Design review of a minibinder against GrpE

The surface that this binder covers on GrpE from Eubacteriales is helical and largely hydrophobic. Valine, leucine, methionine and aromatic side chains make up much of it, with asparagine and glutamine among them as possible hydrogen-bond partners. The binder is a 76-residue miniprotein that meets this surface with its first and third helices. Nothing was tested at the bench, so all structures and effects on binding are a model's predictions.

Target sequence: MAEGKHAMEKGKKEVKQETKESKQNDEIIEIKKENETLKIQLDETNDRLKRIAAEFDNYKKRNEKEKVGMYSSVMADVVSNFLPVIDNLEKAVASQTEDEGYKQGVELVLKQFKDVLKANGVTEIEAVGKTFDPELHEAVSLVVDENLGEKEVKEEYRKGYKIGDKVIRHSMVVVAN

Starting binder sequence: QTLLEDMADALRKSVEFLAQRDPPEARRLHDQAVALRRRVEAAEPSEALRLASELARFLSDVLGYVPRDHERRMRQ

In silico complex, binder last:
């Protein structure tokens, strides 16, 4: 009901009744205005709360990303010192030797070290059969191979390793096509 | 045997890198790396797998140190 009840042309009797109704309508209008103001303030406060919560979540994500970045960098430096040893262990496992006891012993040691790396989030970079990715692989030669796809990794000369999104060492690969 | 010496040297280098950042805990790890290096030098071939296992556990200890050092530096 938006319209005022000003039916002044209807006589003195209705003026008294309208004056009483006009007072009640004025009070209802003031209460409605107050209610609208409170609803707007509630909505504004709720929106501010939502923005603060979103800003806090963004801050938490950024802070966690920075912590992971520093952790990953230090971890990468420590692990990179050990990767040449892992390379030599893999060569020893691949060698053709008659001493199966020695070979099994080296295989167990290699597995033990890889398990330690994996437990700390360090994983091998997939290479052979994958599409070359300069963020993960380093191409040491290019070849033409009719049996392989465009920019397909044909061969891995040296395993790459990563921790989360941080590359500790790129895979060294031969890329086809 | 050469692989064991390479393992001990890699661990020593890793601990030396960390020691530049936090002397108390890194000193303990350095002493352990030196001790392990000496045991590798004196080891008979029959001890190779045992020492390799100890070096793997020591690597796990060194990698476990990294989170503790990271947390300490975040307070600075």

Trial 1 made the replacement T2S in the binder's N-terminal loop, where the threonine had no steady contact with the target. Predicted affinity was essentially unchanged. The serine did not engage the target either, so the lost methyl group probably mattered little. The starting design remained the current lead.

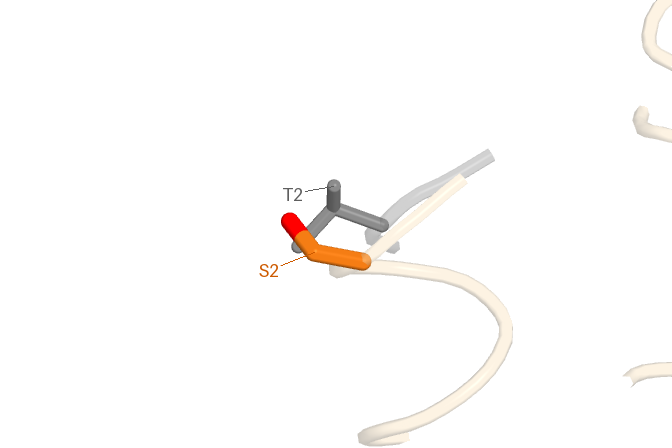
T2S is shown with the old side chain in gray and the new one in orange; target residues are blue in the close-ups, though none is near enough to appear here. Here and below, any dashes link polar atoms that lie close in one sampled model; a bond that most other predictions lack is treated as absent in the text.

Trial 2 put L63H into helix 3, where the leucine lay against target M75, V78 and N120. By the model, the variant was far less likely to bind, and it was dropped. It could not be placed on the target with confidence, leaving the histidine's contacts unknown. A polar ring was probably a poor substitute for leucine beside methionine and valine.

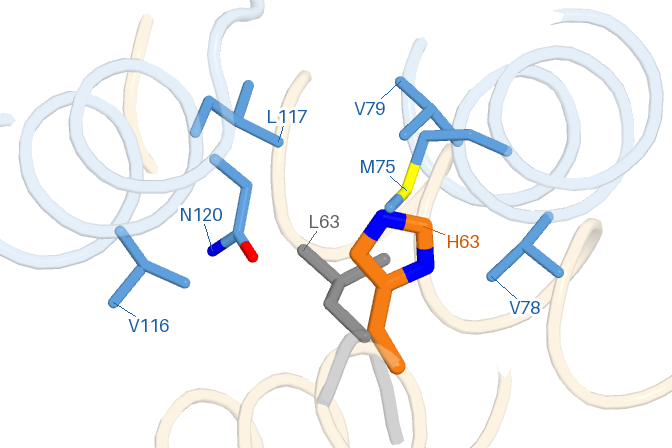
L63H is laid onto the earlier design's pose among target M75, V78, V79, V116, L117 and N120.

Trial 3 tested S53T, at a helix 3 serine that hydrogen-bonded to target Q112 through both backbone and side chain. Predicted affinity held about level, and the serine stayed. The threonine kept a hydrogen bond to Q112 and packed against it, but lacked the backbone bond. Binder F17 also gained contact with target V78, and binder L49 with target L108. The gains and the loss may have roughly cancelled.

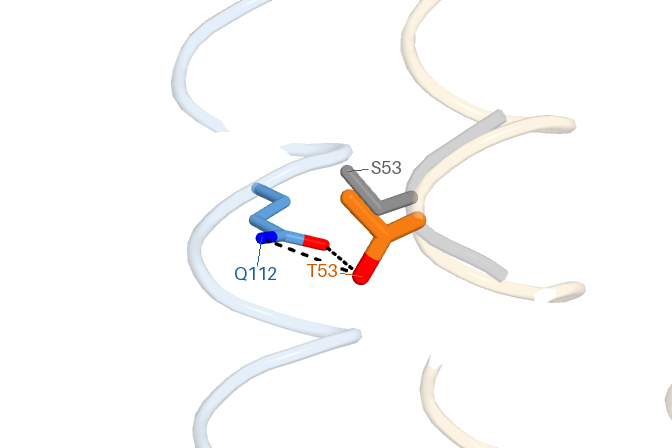
S53T is shown beside target Q112.

Trial 4 introduced L18F in helix 1, where the leucine rested on target V78. Predicted affinity was much higher, and this variant became the current lead. The phenylalanine itself had no steady target contact. Further along the helix, binder D6 now packed against target P84 and V85 and hydrogen-bonded to N88, while binder L3 left target N88 and binder M7 left target L89 and F113. The larger ring may have changed how helix 1 sat, but the contacts do not account for the size of the gain.

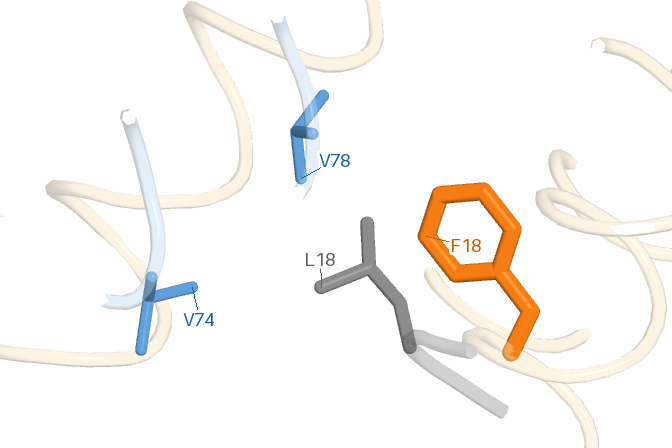
L18F is shown with target V74 and V78.

Trial 5 made K13L, at a helix 1 lysine that leaned on target N81 in the current lead. The model rated this variant far less likely to bind, and the lysine was retained. No reliable bound arrangement emerged. Lysine's flexible chain and charged tip plausibly suit a polar neighbor and nearby solvent better than leucine does, although an effect on the binder's own helix is also possible.

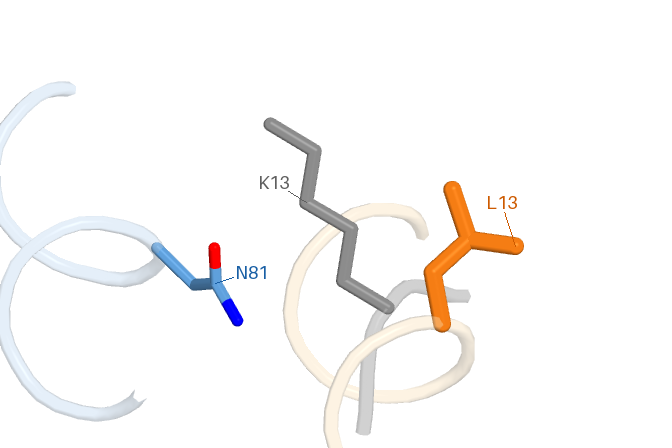
K13L is overlaid on the earlier design's pose next to target N81.

Trial 6 tried A52Y in helix 3, where the alanine only grazed target V109 and F113. There was no real change in predicted affinity, so the current lead stood. The tyrosine packed against target V85, L89, V109 and F113, while binder L3 exchanged target V85 and L89 for N88. There was evidently room for a ring, but it may simply have taken over surface that L3 had already covered.

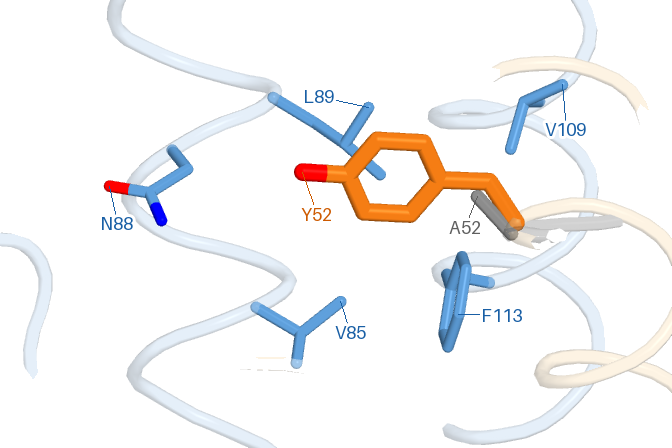
A52Y is shown among target V85, N88, L89, V109 and F113.

Trial 7 made D6A in helix 1, where the aspartate sat against target P84 and V85 and hydrogen-bonded to N88. Predicted affinity was higher, and the current lead became L18F+D6A. The alanine kept the packing on P84 and V85 without the hydrogen bond. Target N88 instead gained a backbone hydrogen bond with binder Q1 and packing from binder L3. Contacts lapsed between L3 and target V85, and between binder M74 and target K67. A likely reason for the gain is that a small nonpolar group suits proline and valine better than a carboxylate, which is costly to shield from water.

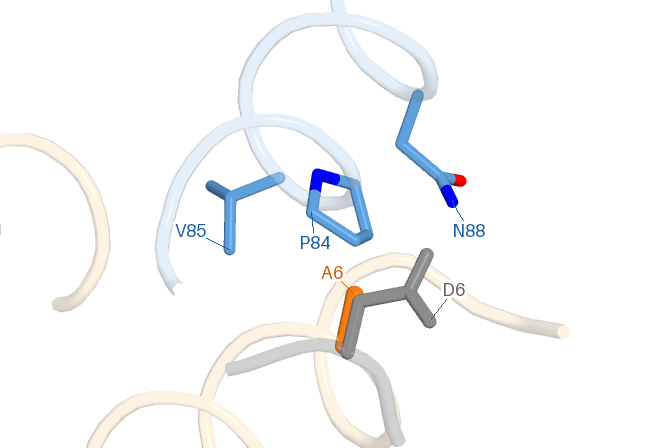
D6A is shown with target P84, V85 and N88.

Trial 8 placed P67D in helix 3, at a proline that packed against target Y71. By the model, the variant was about as likely to bind as the current lead, and it was not carried forward. The aspartate hydrogen-bonded to Y71. Binder R73 and M74 picked up contacts with target K67, while binder H70 lost target M70. Tyrosine offers both a ring and a hydroxyl, which may explain why a polar contact could stand in for packing.

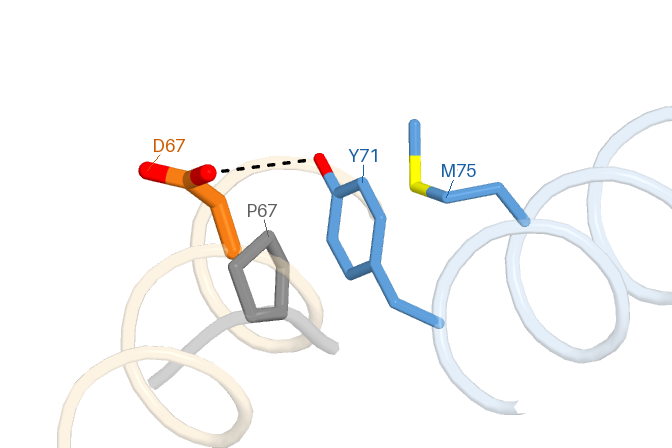
P67D is shown near target Y71 and M75.

Trial 9 tested A52L, replacing the alanine that lightly brushed target V109 and F113. Predicted affinity stayed about the same, and the alanine was kept. The leucine reached target L89, V109 and F113, and the backbone hydrogen bond between binder Q1 and target N88 disappeared. As with tyrosine, the hydrophobic patch seemed to accept extra bulk without rewarding it.

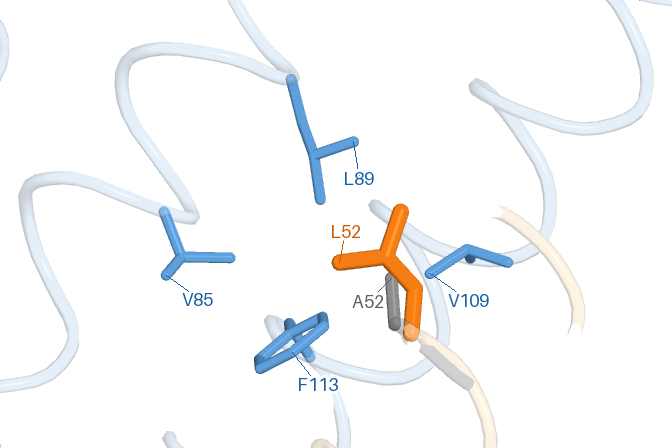
A52L is shown among target V85, L89, V109 and F113.

Trial 10 made F17L in helix 1, where the phenylalanine covered target V74 and V78. The model saw little difference in the likelihood of binding, leaving the current lead in place. The leucine made only glancing contact with V78. Since the reduced packing carried no clear cost, the ring was probably not a major anchor.

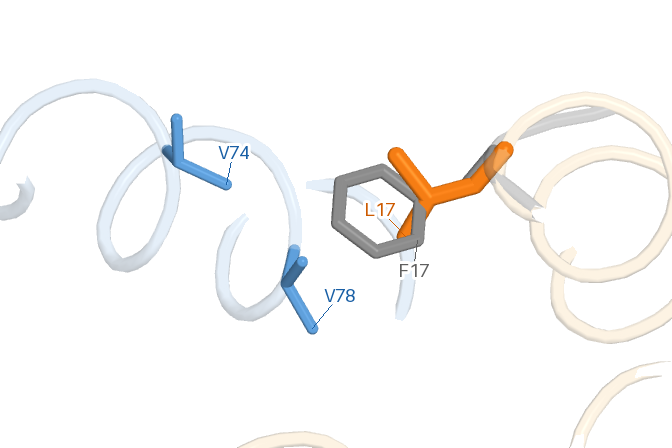
F17L is shown beside target V74 and V78.

Trial 11 introduced A56F in helix 3, where the alanine was set against target Q112 and F113. Predicted affinity was much lower, and the replacement was discarded. The phenylalanine kept both neighbors and added target V109, but binder S53 lost its backbone hydrogen bond to Q112 and binder L55 came off F113. The bond between binder Q1 and target N88 went as well. The helices probably approach too closely here for a ring to fit without disturbing the contacts around it.

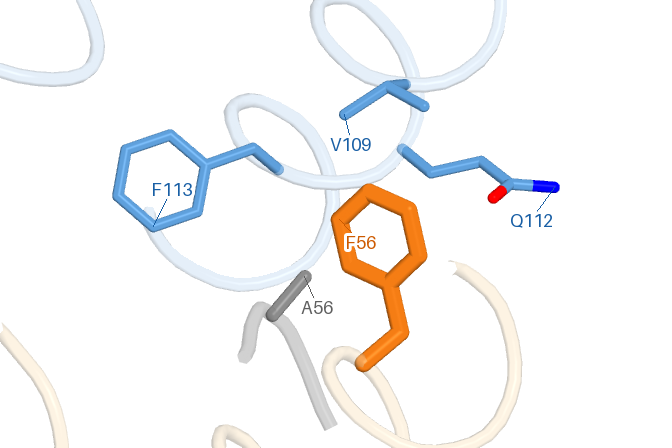
A56F is shown with target V109, Q112 and F113.

Trial 12 tried A52E, at the alanine lying just within reach of target V109 and F113. This variant was far less likely to bind, by the model, and was set aside. The glutamate only skimmed target L89, V109 and F113. Binder L3 and M74 regained target V85 and K67 respectively, while binder Q1 lost its bond to target N88 and binder H70 left target M70. Because tyrosine and leucine had both been tolerated, the likely problem was a negative charge among hydrophobic side chains rather than size.

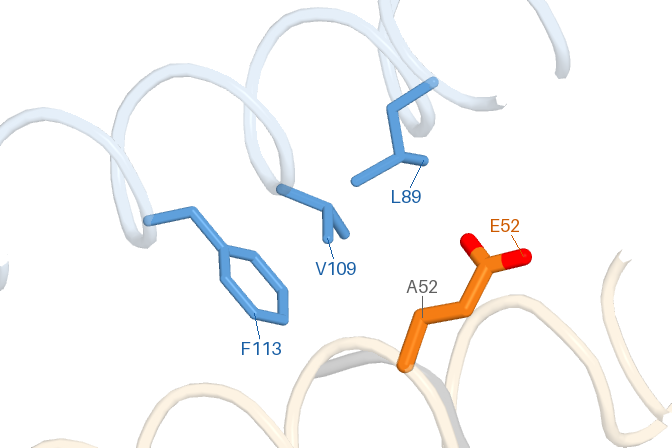
A52E is shown near target L89, V109 and F113.

Trial 13 made R12E, at a helix 1 arginine with no persistent target contact. Predicted affinity fell sharply, and the arginine stayed. The model could not settle on a trustworthy complex, and direct contacts do not explain the loss. Reversing the charge may have upset interactions within the binder or its overall electrostatic match to the target.

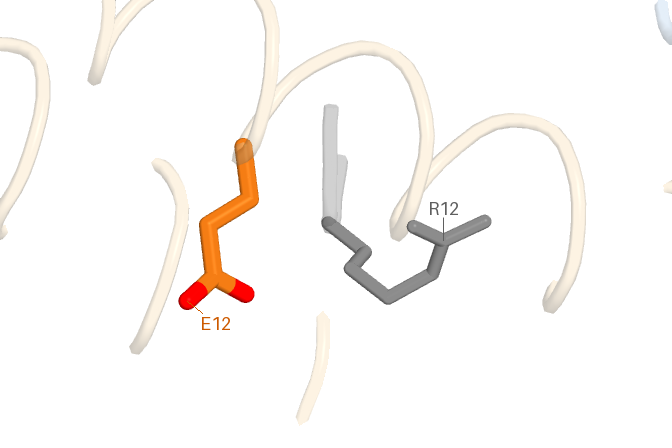
R12E is laid onto the earlier design's pose, with no target residue close enough to draw.

Trial 14 tested A6V, where the current lead's alanine packed against target P84 and V85. The two designs were similar in predicted affinity, so alanine remained. The valine held those contacts and also reached target N88. This fits the idea that the earlier gain at this position came from removing the aspartate, with little to be had from a slightly larger nonpolar group.

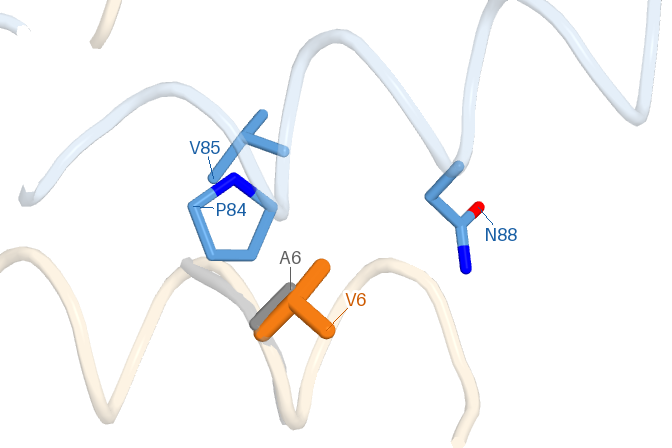
A6V is shown beside target P84, V85 and N88.

Trial 15 introduced L63Y, at the leucine that now contacted target M75, V78, V79 and N120. The model made binding much less likely, and the leucine was retained. The binder shifted on the target, and the tyrosine packed only against M75. Binder V62 lost target V78, and binder V66 lost target Y71. Together with the histidine result, this suggests a site that suits an aliphatic side chain and accommodates rigid rings with polar groups poorly.

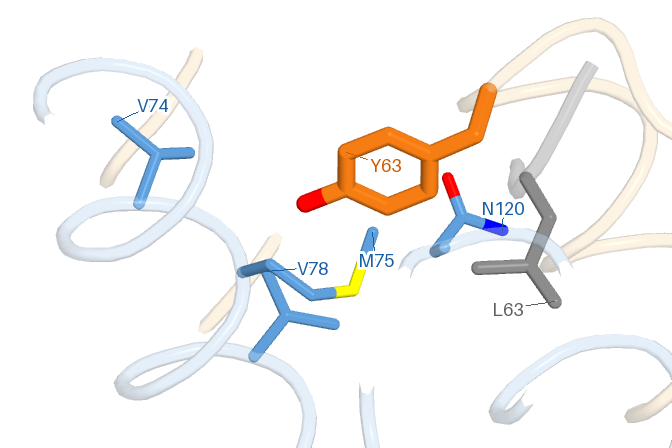
L63Y is shown with target V74, M75, V78 and N120, with the old binder laid onto the new pose.

Trial 16 made P67K, replacing the binder proline that rested on target Y71. Predicted affinity hardly moved, and the current lead was unchanged. The lysine had only faint contact with Y71. Binder R73 gained a backbone hydrogen bond to target K67, binder M74 packed against target E64 and K67, and binder H70 lost target M70. With either charge tolerated, binder position 67 is probably exposed enough to place few demands on its side chain.

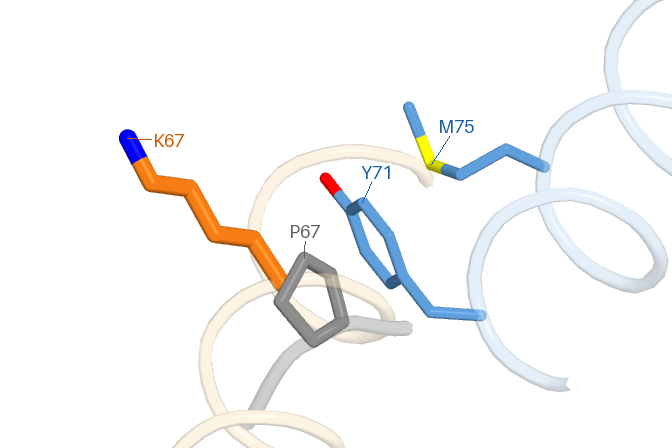
P67K is shown with target Y71 and M75.

Trial 17 tried E25D in helix 2, where the glutamate made no lasting contact with the target. By the model, binding was about equally likely, and the replacement was not adopted. The aspartate also stayed clear of the target, although binder V66 lost its packing against target Y71. Keeping the same charge away from the interface probably changed little that mattered.

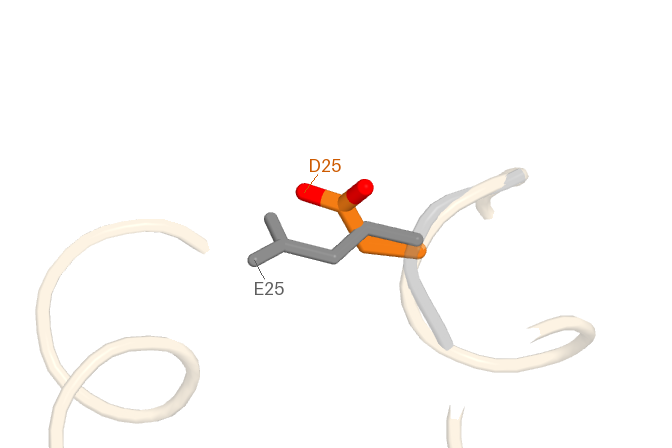
E25D is shown with no target residue near enough to be drawn.

The best design overall was L18F+D6A, with much higher predicted affinity than the starting design and a confidently modelled interface.

Final binder sequence: QTLLEAMADALRKSVEFFAQRDPPEARRLHDQAVALRRRVEAAEPSEALRLASELARFLSDVLGYVPRDHERRMRQ

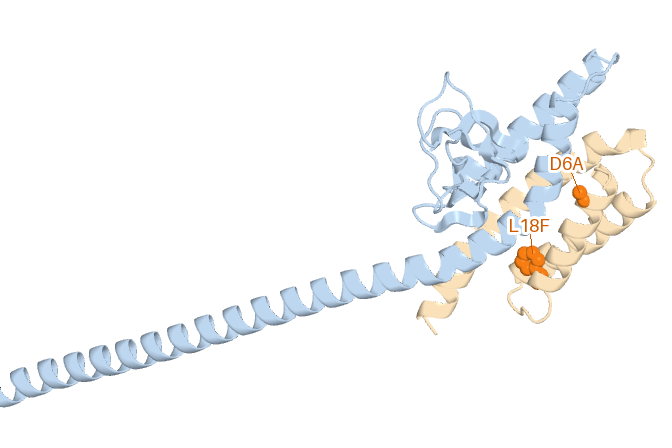
The whole final complex is shown with the target in pale blue, the binder in pale orange and the side chains of L18F+D6A as orange spheres.

The predictions favor a binder that lays a mostly nonpolar face across this part of GrpE. On helix 3, binder L55, F58 and L59 gather around target F82, with L55 and L59 also reaching F113. Binder V62, L63 and V66 cover the target stretch from Y71 to V79, and binder L49 meets target Y102, G105 and V106. On helix 1, binder A6, M7 and A10 cover target F82, P84 and V85. Hydrogen bonds join binder S53 to target Q112 and the binder's N-terminal backbone to target N88. Many of these positions were never varied, so their importance is inferred from the modelled structure alone.

Among the binder positions tested, the predictions favor leucine at 63, a small side chain at 56, alanine or valine at 6 and an uncharged residue at 52. They also favor phenylalanine at 18 and keeping R12 and K13, even though only K13 of these steadily touched the target. Positions 2, 17, 25 and 53 accepted conservative replacements, and 67 accepted either charge. The changes to avoid are histidine or tyrosine at 63, a bulky ring at 56, an acidic side chain at 6, 12 or 52, and leucine at 13.